# Minibinder edits against a Streptomycetaceae threonine transporter

The starting design was a 65-residue minibinder that laid its third and fourth helices against a threonine transporter from Streptomycetaceae, or possibly one domain of it. All structures and binding effects here were computed; none were measured.

Target: MNPLNSPVEVGIRALVLLARSYPDPLDLSWLVVLDHAMLHSGQLDGPPSLHPQLPAQPGELGMKRRLIQEGLEVLMRAGLAQVAATGDGLVYQATKRGSGFVGILEAPYVGELRERAQWAVEQYASNMDAAEATRSITARWHDDFTAGTRHLGVGHG

Starting binder: MIKEEFIKKAEKRFGKKSKKIIKIANKYDPEDFEEFLKFIQKHFDLNFEDIIFILEIMFEGPEEE

Predicted complex (target, then binder):
Amino acid sequence: MNPLNSPVEVGIRALVLLARSYPDPLDLSWLVVLDHAMLHSGQLDGPPSLHPQLPAQPGELGMKRRLIQEGLEVLMRAGLAQVAATGDGLVYQATKRGSGFVGILEAPYVGELRERAQWAVEQYASNMDAAEATRSITARWHDDFTAGTRHLGVGHG
Amino acid sequence: MIKEEFIKKAEKRFGKKSKKIIKIANKYDPEDFEEFLKFIQKHFDLNFEDIIFILEIMFEGPEEE
């Protein structure tokens, strides 16, 4: 089951997260973690998952990172999100137009995304740094294939 | 310009509905995508994938260079 990951769809999911976190900006690492948590929340003791679980693979978070970067570019081109440079790197924030745009979308699935975004931000972003959140999610991701490889040593960071 | 490629993609996605959606889209300034979306959601039963498809056309299709 390959989830559909068009840049626009990924961008809308990122926008939902940015709008939920507003006024606190999110960096790309946080967007990757929160996007995963939002879609697979049932495996994380949250609301029922929106996407089917795929087998864990090395580099899957890296591919998701690229997709989210593409989605952010779509949002910024449309004026729905903006980027700022900080001492710790780039952070993103919904614009006023972007926050309003989420509210225009009436498809029920957007409501499901917004509920899970609220849950994910509360569960992870309020309580830990992005590296810790990634490690927690990876441990729960049921990574039988990679469990013995020490590839999961990403918990160092 | 979103003419020929937009029409082909819309026909493939929406079938019979595509003619009505395209007719309405032609009435809106491309920069008014919020007003277009508000209108079309009220008049058509669009799911999330339909909305994403429309946004793909609106956000990425107009690029000509």

Binder helix 3 covered the target's Arg97, Phe101 and Ile104 and reached the loop at Glu106. Helix 4 ran across a mostly hydrophobic surface, with Phe48 near the target's Ile12 and Tyr109, and Phe59 near its Val8 and Val74. A script chose the edits, each time modifying the best design so far, the incumbent.

## The helix 2 surface and the main contact helices

For the S18A mutant, predicted affinity stayed level with the starting design. Neither serine nor alanine at this helix 2 position made lasting contact with the target, and the edit was not kept.

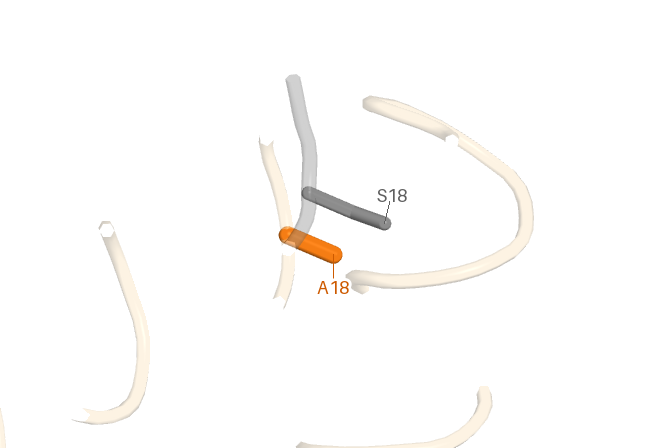
S18A, with no target residue near enough to draw; close-ups show old side chains gray, new ones orange and target residues blue. Only one of the repeated predictions is pictured each time, with dashes for its possible hydrogen bonds; some don't hold up in repeat predictions, and the text doesn't count them.

With E34L, L37E, I51V and E56D, predicted engagement faded sharply, and no reliable bound structure emerged. Binder Glu34 had formed a salt bridge with target Arg97, Leu37 had rested on Phe101, and Glu56 had hydrogen-bonded to Ser6. Losing the bridge and putting a charge beside an aromatic ring were plausible costs, though neither was tested alone.

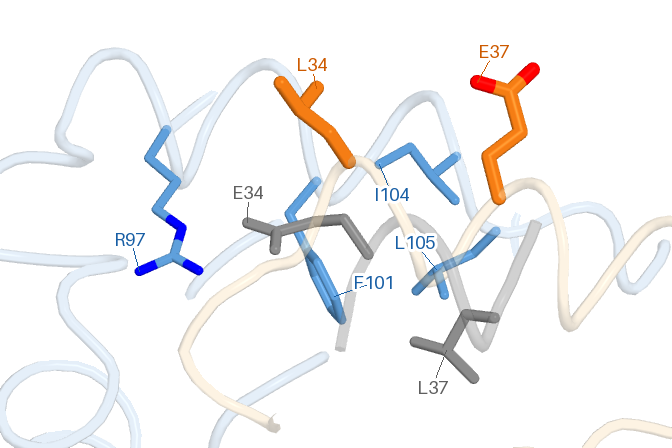
L37E and E34L overlaid on the earlier pose, beside target Arg97, Phe101, Ile104 and Leu105.

L37M with E49Q favored binding in the prediction, and this mutant became the incumbent. Binder Met37 reached target Leu105 where leucine had touched Phe101, and Gln49 gained a hydrogen bond to target Glu9. Flexible methionine may have fitted the patch better, while a neutral amide could donate a bond to Glu9 where glutamate would be repelled. Either edit could have supplied the gain.

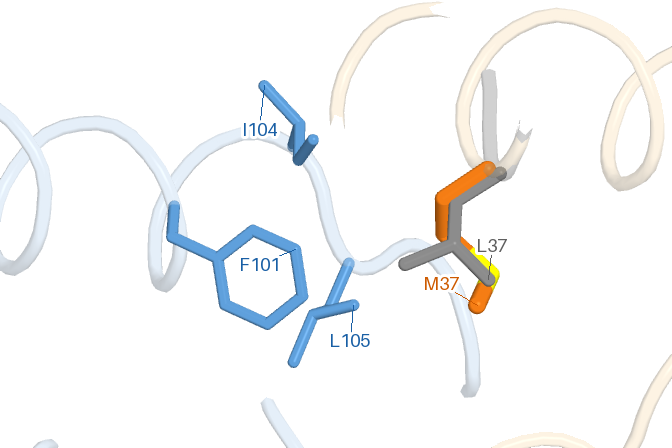
L37M beside target Phe101, Ile104 and Leu105.

## Along helix 4 and its neighboring loops

The F48Y mutant was predicted to be neither stronger nor weaker than the incumbent, and was dropped. Tyrosine retained the contacts with target Glu9, Tyr109, Val110 and Leu113 but lost Ile12. Keeping the aromatic ring apparently sufficed.

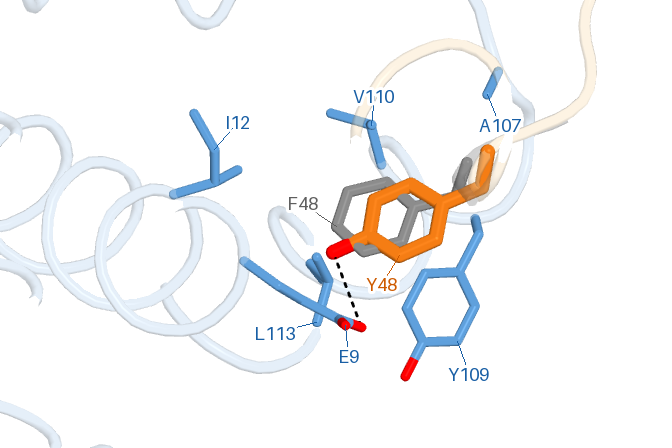
F48Y among target Glu9, Ile12, Tyr109, Val110 and Leu113.

For E60F, predicted affinity rose, and the edit was carried forward. Binder Glu60 had only grazed target Val8, Val74 and Arg77, whereas phenylalanine settled against both valines. The ring probably extended the hydrophobic face of helix 4 over a surface that a carboxylate covered poorly.

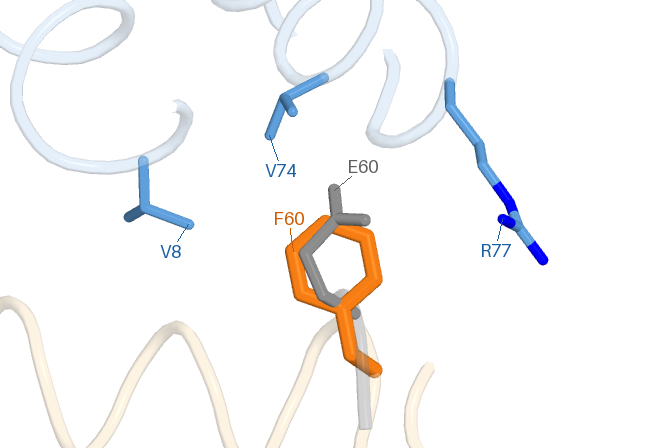
E60F near target Val8, Val74 and Arg77.

With E31Q and I51R, modelled engagement faded badly. Binder position 31 kept its backbone hydrogen bond to target Arg97. Ile51 had leaned on target Ala107, but arginine only brushed that loop, and binder Phe48 and Ile52 lost contact with Leu113 and Ile12, respectively. A long, charged side chain may have unsettled helix 4, although E31Q could also have contributed.

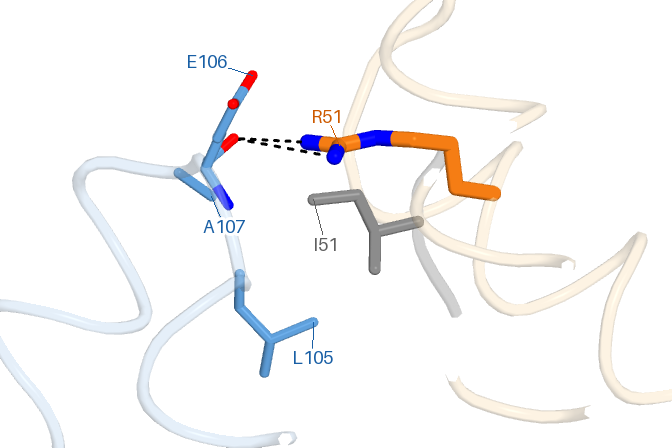
I51R beside target Leu105, Glu106 and Ala107.

F48Y, tried on the incumbent that now carried Phe60, had a neutral predicted influence. Tyrosine again gave up target Ile12 while holding the other contacts, so phenylalanine stayed.

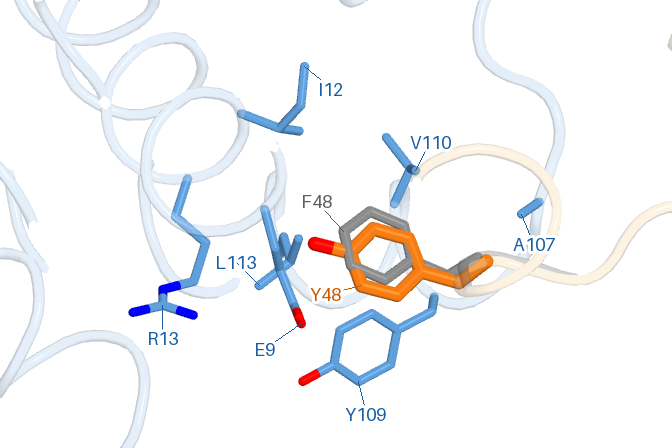
F48Y with target Glu9, Ile12, Arg13, Tyr109, Val110 and Leu113.

The L46F, E56F, F60M and E64L mutant was the weaker predicted binder. Binder Phe56 reached target Leu4 but could not make the hydrogen bond to Ser6. Met60 held Val74 without Val8, Leu64 lost a salt bridge to Arg77, and position 46 remained marginal. The added hydrophobic bulk seemingly failed to repay these losses.

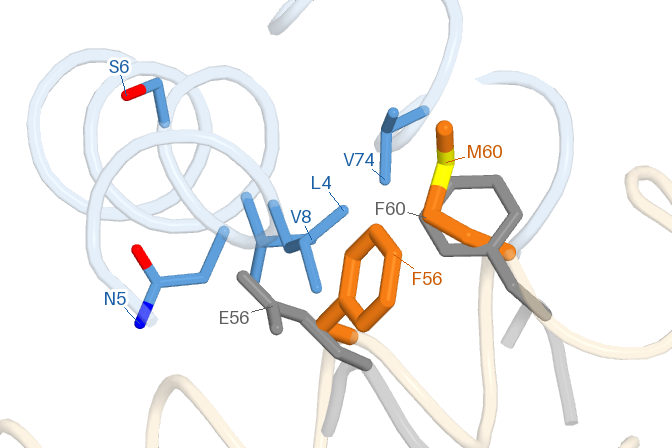
E56F and F60M near target Leu4, Ser6, Val8 and Val74.

For E64Q, computed affinity held level, and the incumbent stayed. This edit in the binder's tail also removed the salt bridge to target Arg77. That bridge therefore seemed to be worth little, making it an unlikely explanation for the previous mutant's decline.

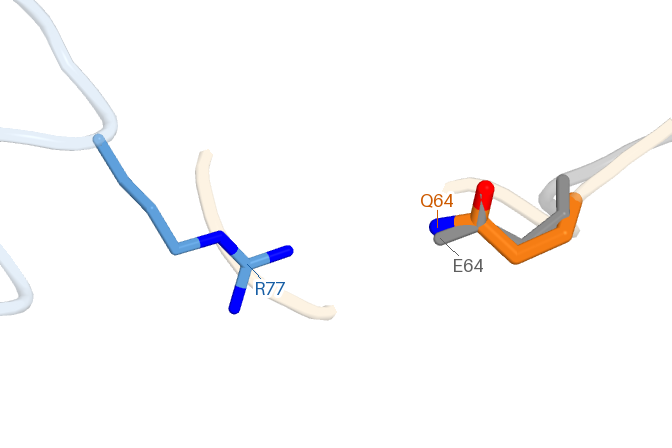
E64Q beside target Arg77.

With F48S and F59H, predicted engagement fell away steeply, leaving no trustworthy pose. Binder Phe48 had filled the site around target Ile12 and Tyr109, while Phe59 had covered Val74 and Ala78. More polar replacements probably loosened helix 4 at both ends, though their shares could not be separated.

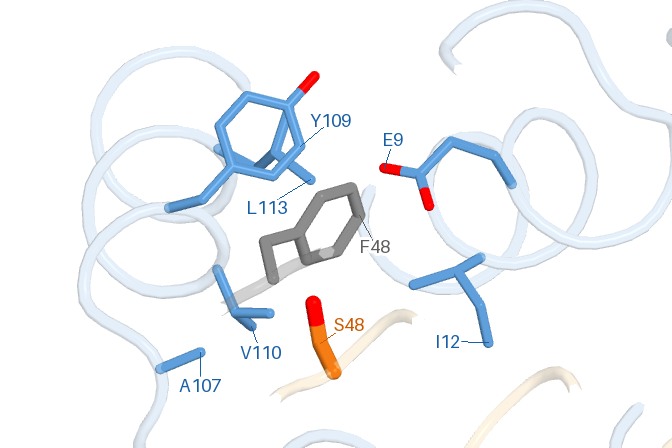
F48S among target Glu9, Ile12, Tyr109, Val110 and Leu113.

## Helix 3 and the shared hydrophobic face

K9Q, D32Q, F33P and F39D together favored predicted binding, and all four were carried forward. Only binder position 33 touched the target: proline kept Leu80 and Phe101 while giving up Ala78 and Arg97. Binder Met37 also picked up Phe101, and Phe59 regained Val8. Proline often suits the start of a helix and may have helped seat this one, but the contacts did not single out a cause.

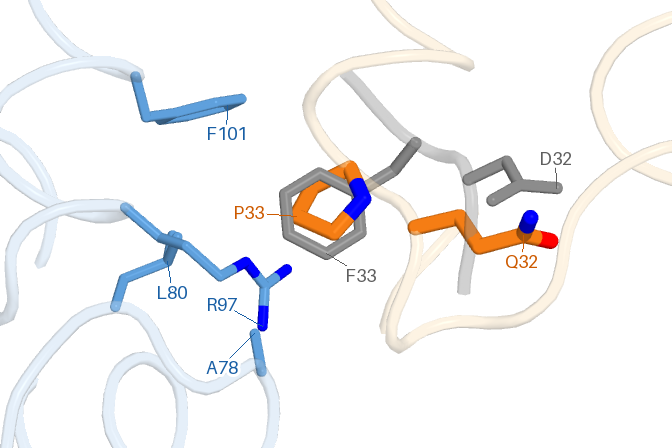
F33P and D32Q near target Ala78, Leu80, Arg97 and Phe101.

The K38E and L55V mutant was a much weaker predicted binder than the incumbent. Binder position 38 still touched target Ile104, but Val55 no longer reached Ile12, and the bond from binder Gln49 to target Glu9 disappeared. The shorter valine may have underfilled the center, and the charge reversal may have been unwelcome near target Glu106.

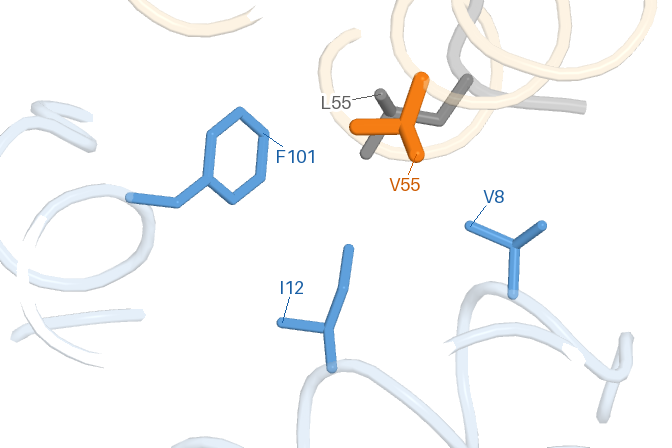
L55V beside target Val8, Ile12 and Phe101.

For P33K, E34Q, Q41M and F48G, predicted affinity fell heavily, with no dependable binding arrangement. These edits removed the binder's charged partner for target Arg97, the amide that bonded to the backbone of Ile104 and Glu106, and the ring at position 48. They also put a charge where Pro33 had met Leu80 and Phe101. Any of these could have mattered.

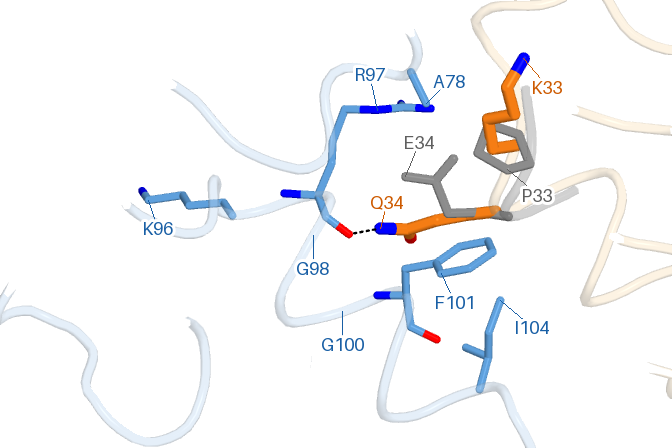
E34Q and P33K near target Ala78, Lys96, Arg97, Phe101 and Ile104.

The D29G mutant's engagement likely remained steady in the model. This binder loop position had no persistent target contact before or after, and the edit was left behind.

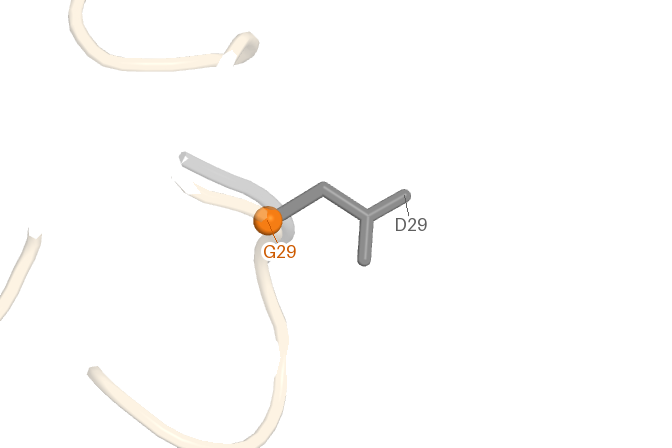
D29G, with no target residue close enough to show.

I52V with L55F disfavored predicted binding. Binder Val52 lost target Ile12, while Phe55 touched Val8, Ile12 and Phe101 just as leucine had. Binder Phe59 came off Val8. Shrinking one side chain and enlarging its neighbor may have spoiled a close fit.

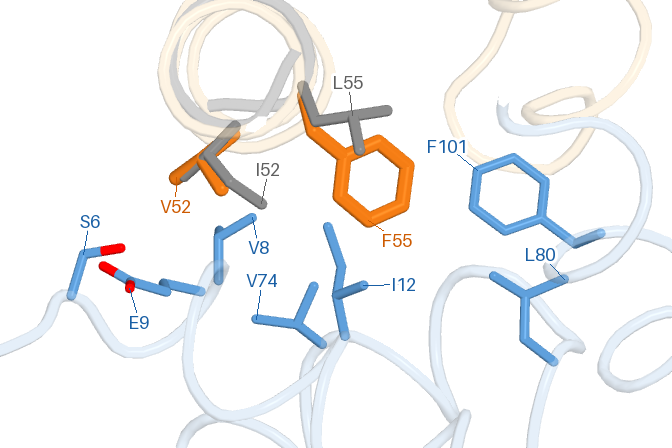
I52V and L55F around target Val8, Glu9, Ile12 and Phe101.

The M37A, K38M, F48L and E56V mutant was predicted to bind far more weakly, and its placement was uncertain. Alanine offered little to cover target Phe101 and Leu105, and valine could not hydrogen-bond to Ser6 through its side chain. Leucine kept position 48 hydrophobic but lacked the ring. The losses may have accumulated across both helices.

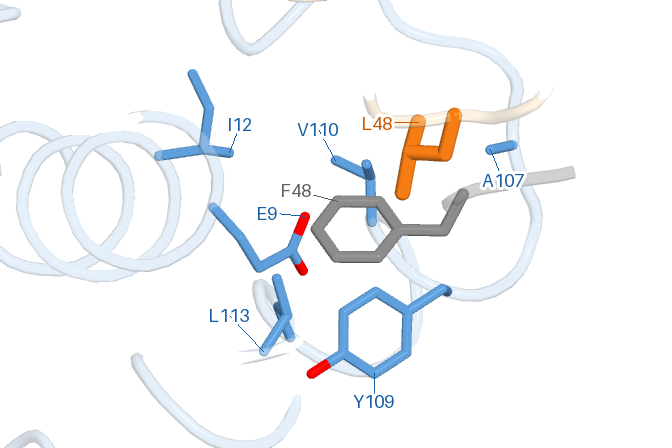
F48L among target Glu9, Ile12, Tyr109, Val110 and Leu113.

## The rim beside helix 3

For K38M with Q41N, predicted affinity stayed level, and neither edit was kept. Binder Met38 lay against target Ile104 as lysine had, suggesting that the aliphatic stem supplied this contact. The shorter Asn41 kept the hydrogen bond to the Ile104 backbone and lost the one to Glu106, at no evident net cost.

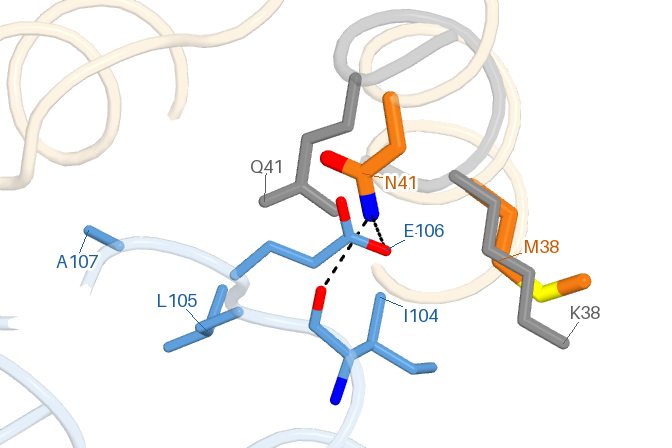
Q41N and K38M beside target Ile104, Leu105, Glu106 and Ala107.

With E31D, modelled engagement remained steady, and the incumbent stood. The backbone hydrogen bond from this binder loop position to target Arg97 survived, as it had with glutamine, so it appeared to depend little on the side chain.

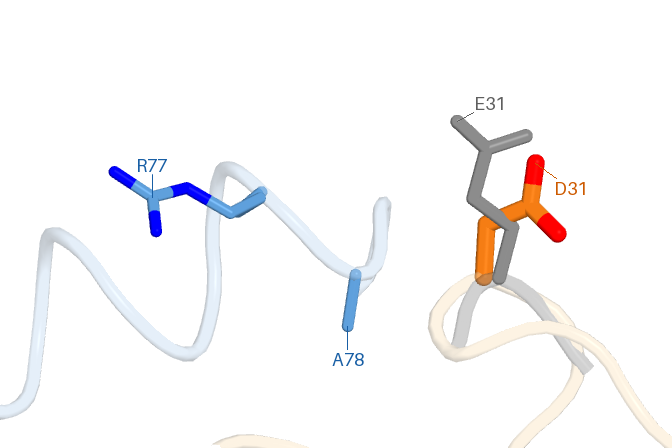
E31D near target Arg77 and Ala78.

## What this target wants

The best design carried K9Q, D32Q, F33P, L37M, F39D, E49Q and E60F. It was predicted to bind far better than the start, with a confidently modelled interface.

Final binder: MIKEEFIKQAEKRFGKKSKKIIKIANKYDPEQPEEFMKDIQKHFDLNFQDIIFILEIMFFGPEEE

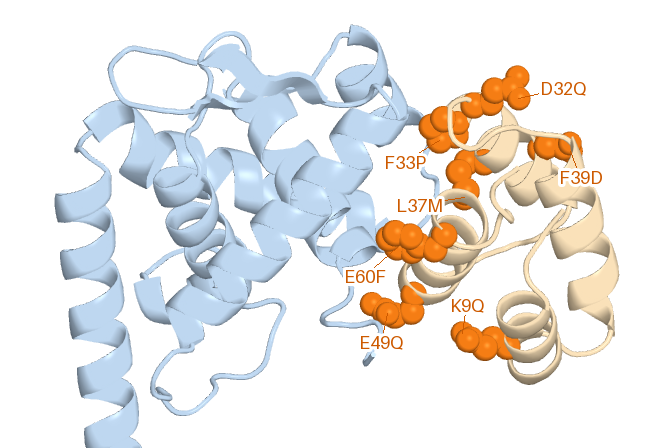
The final complex, with the target pale blue, the binder pale orange and side chains changed from the start as orange spheres.

The predictions favored a continuous hydrophobic face on binder helix 4: an aromatic ring at 48, Ile51 against target Ala107, Ile52 and Leu55 over Val8 and Ile12, and Phe59 and Phe60 over Val74. Phe60 was the only gain isolated to a single edit. On helix 3, they favored Pro33 and Met37 around target Phe101, with an aliphatic stem at 38 against Ile104.

The preferred designs bordered this face with polar partners: binder Glu34 for target Arg97, an amide at 41 for the loop backbone, Gln49 for Glu9 and Glu56 for Ser6. Binder positions 18, 29 and 64 tolerated single edits, as did 31 with its charge preserved.

Although these warnings came from combined edits, the predictions argued against losing the ring at 48, shrinking 52 or 55, placing charge at 37 or 51, making 59 polar, and giving up Glu34 or Glu56.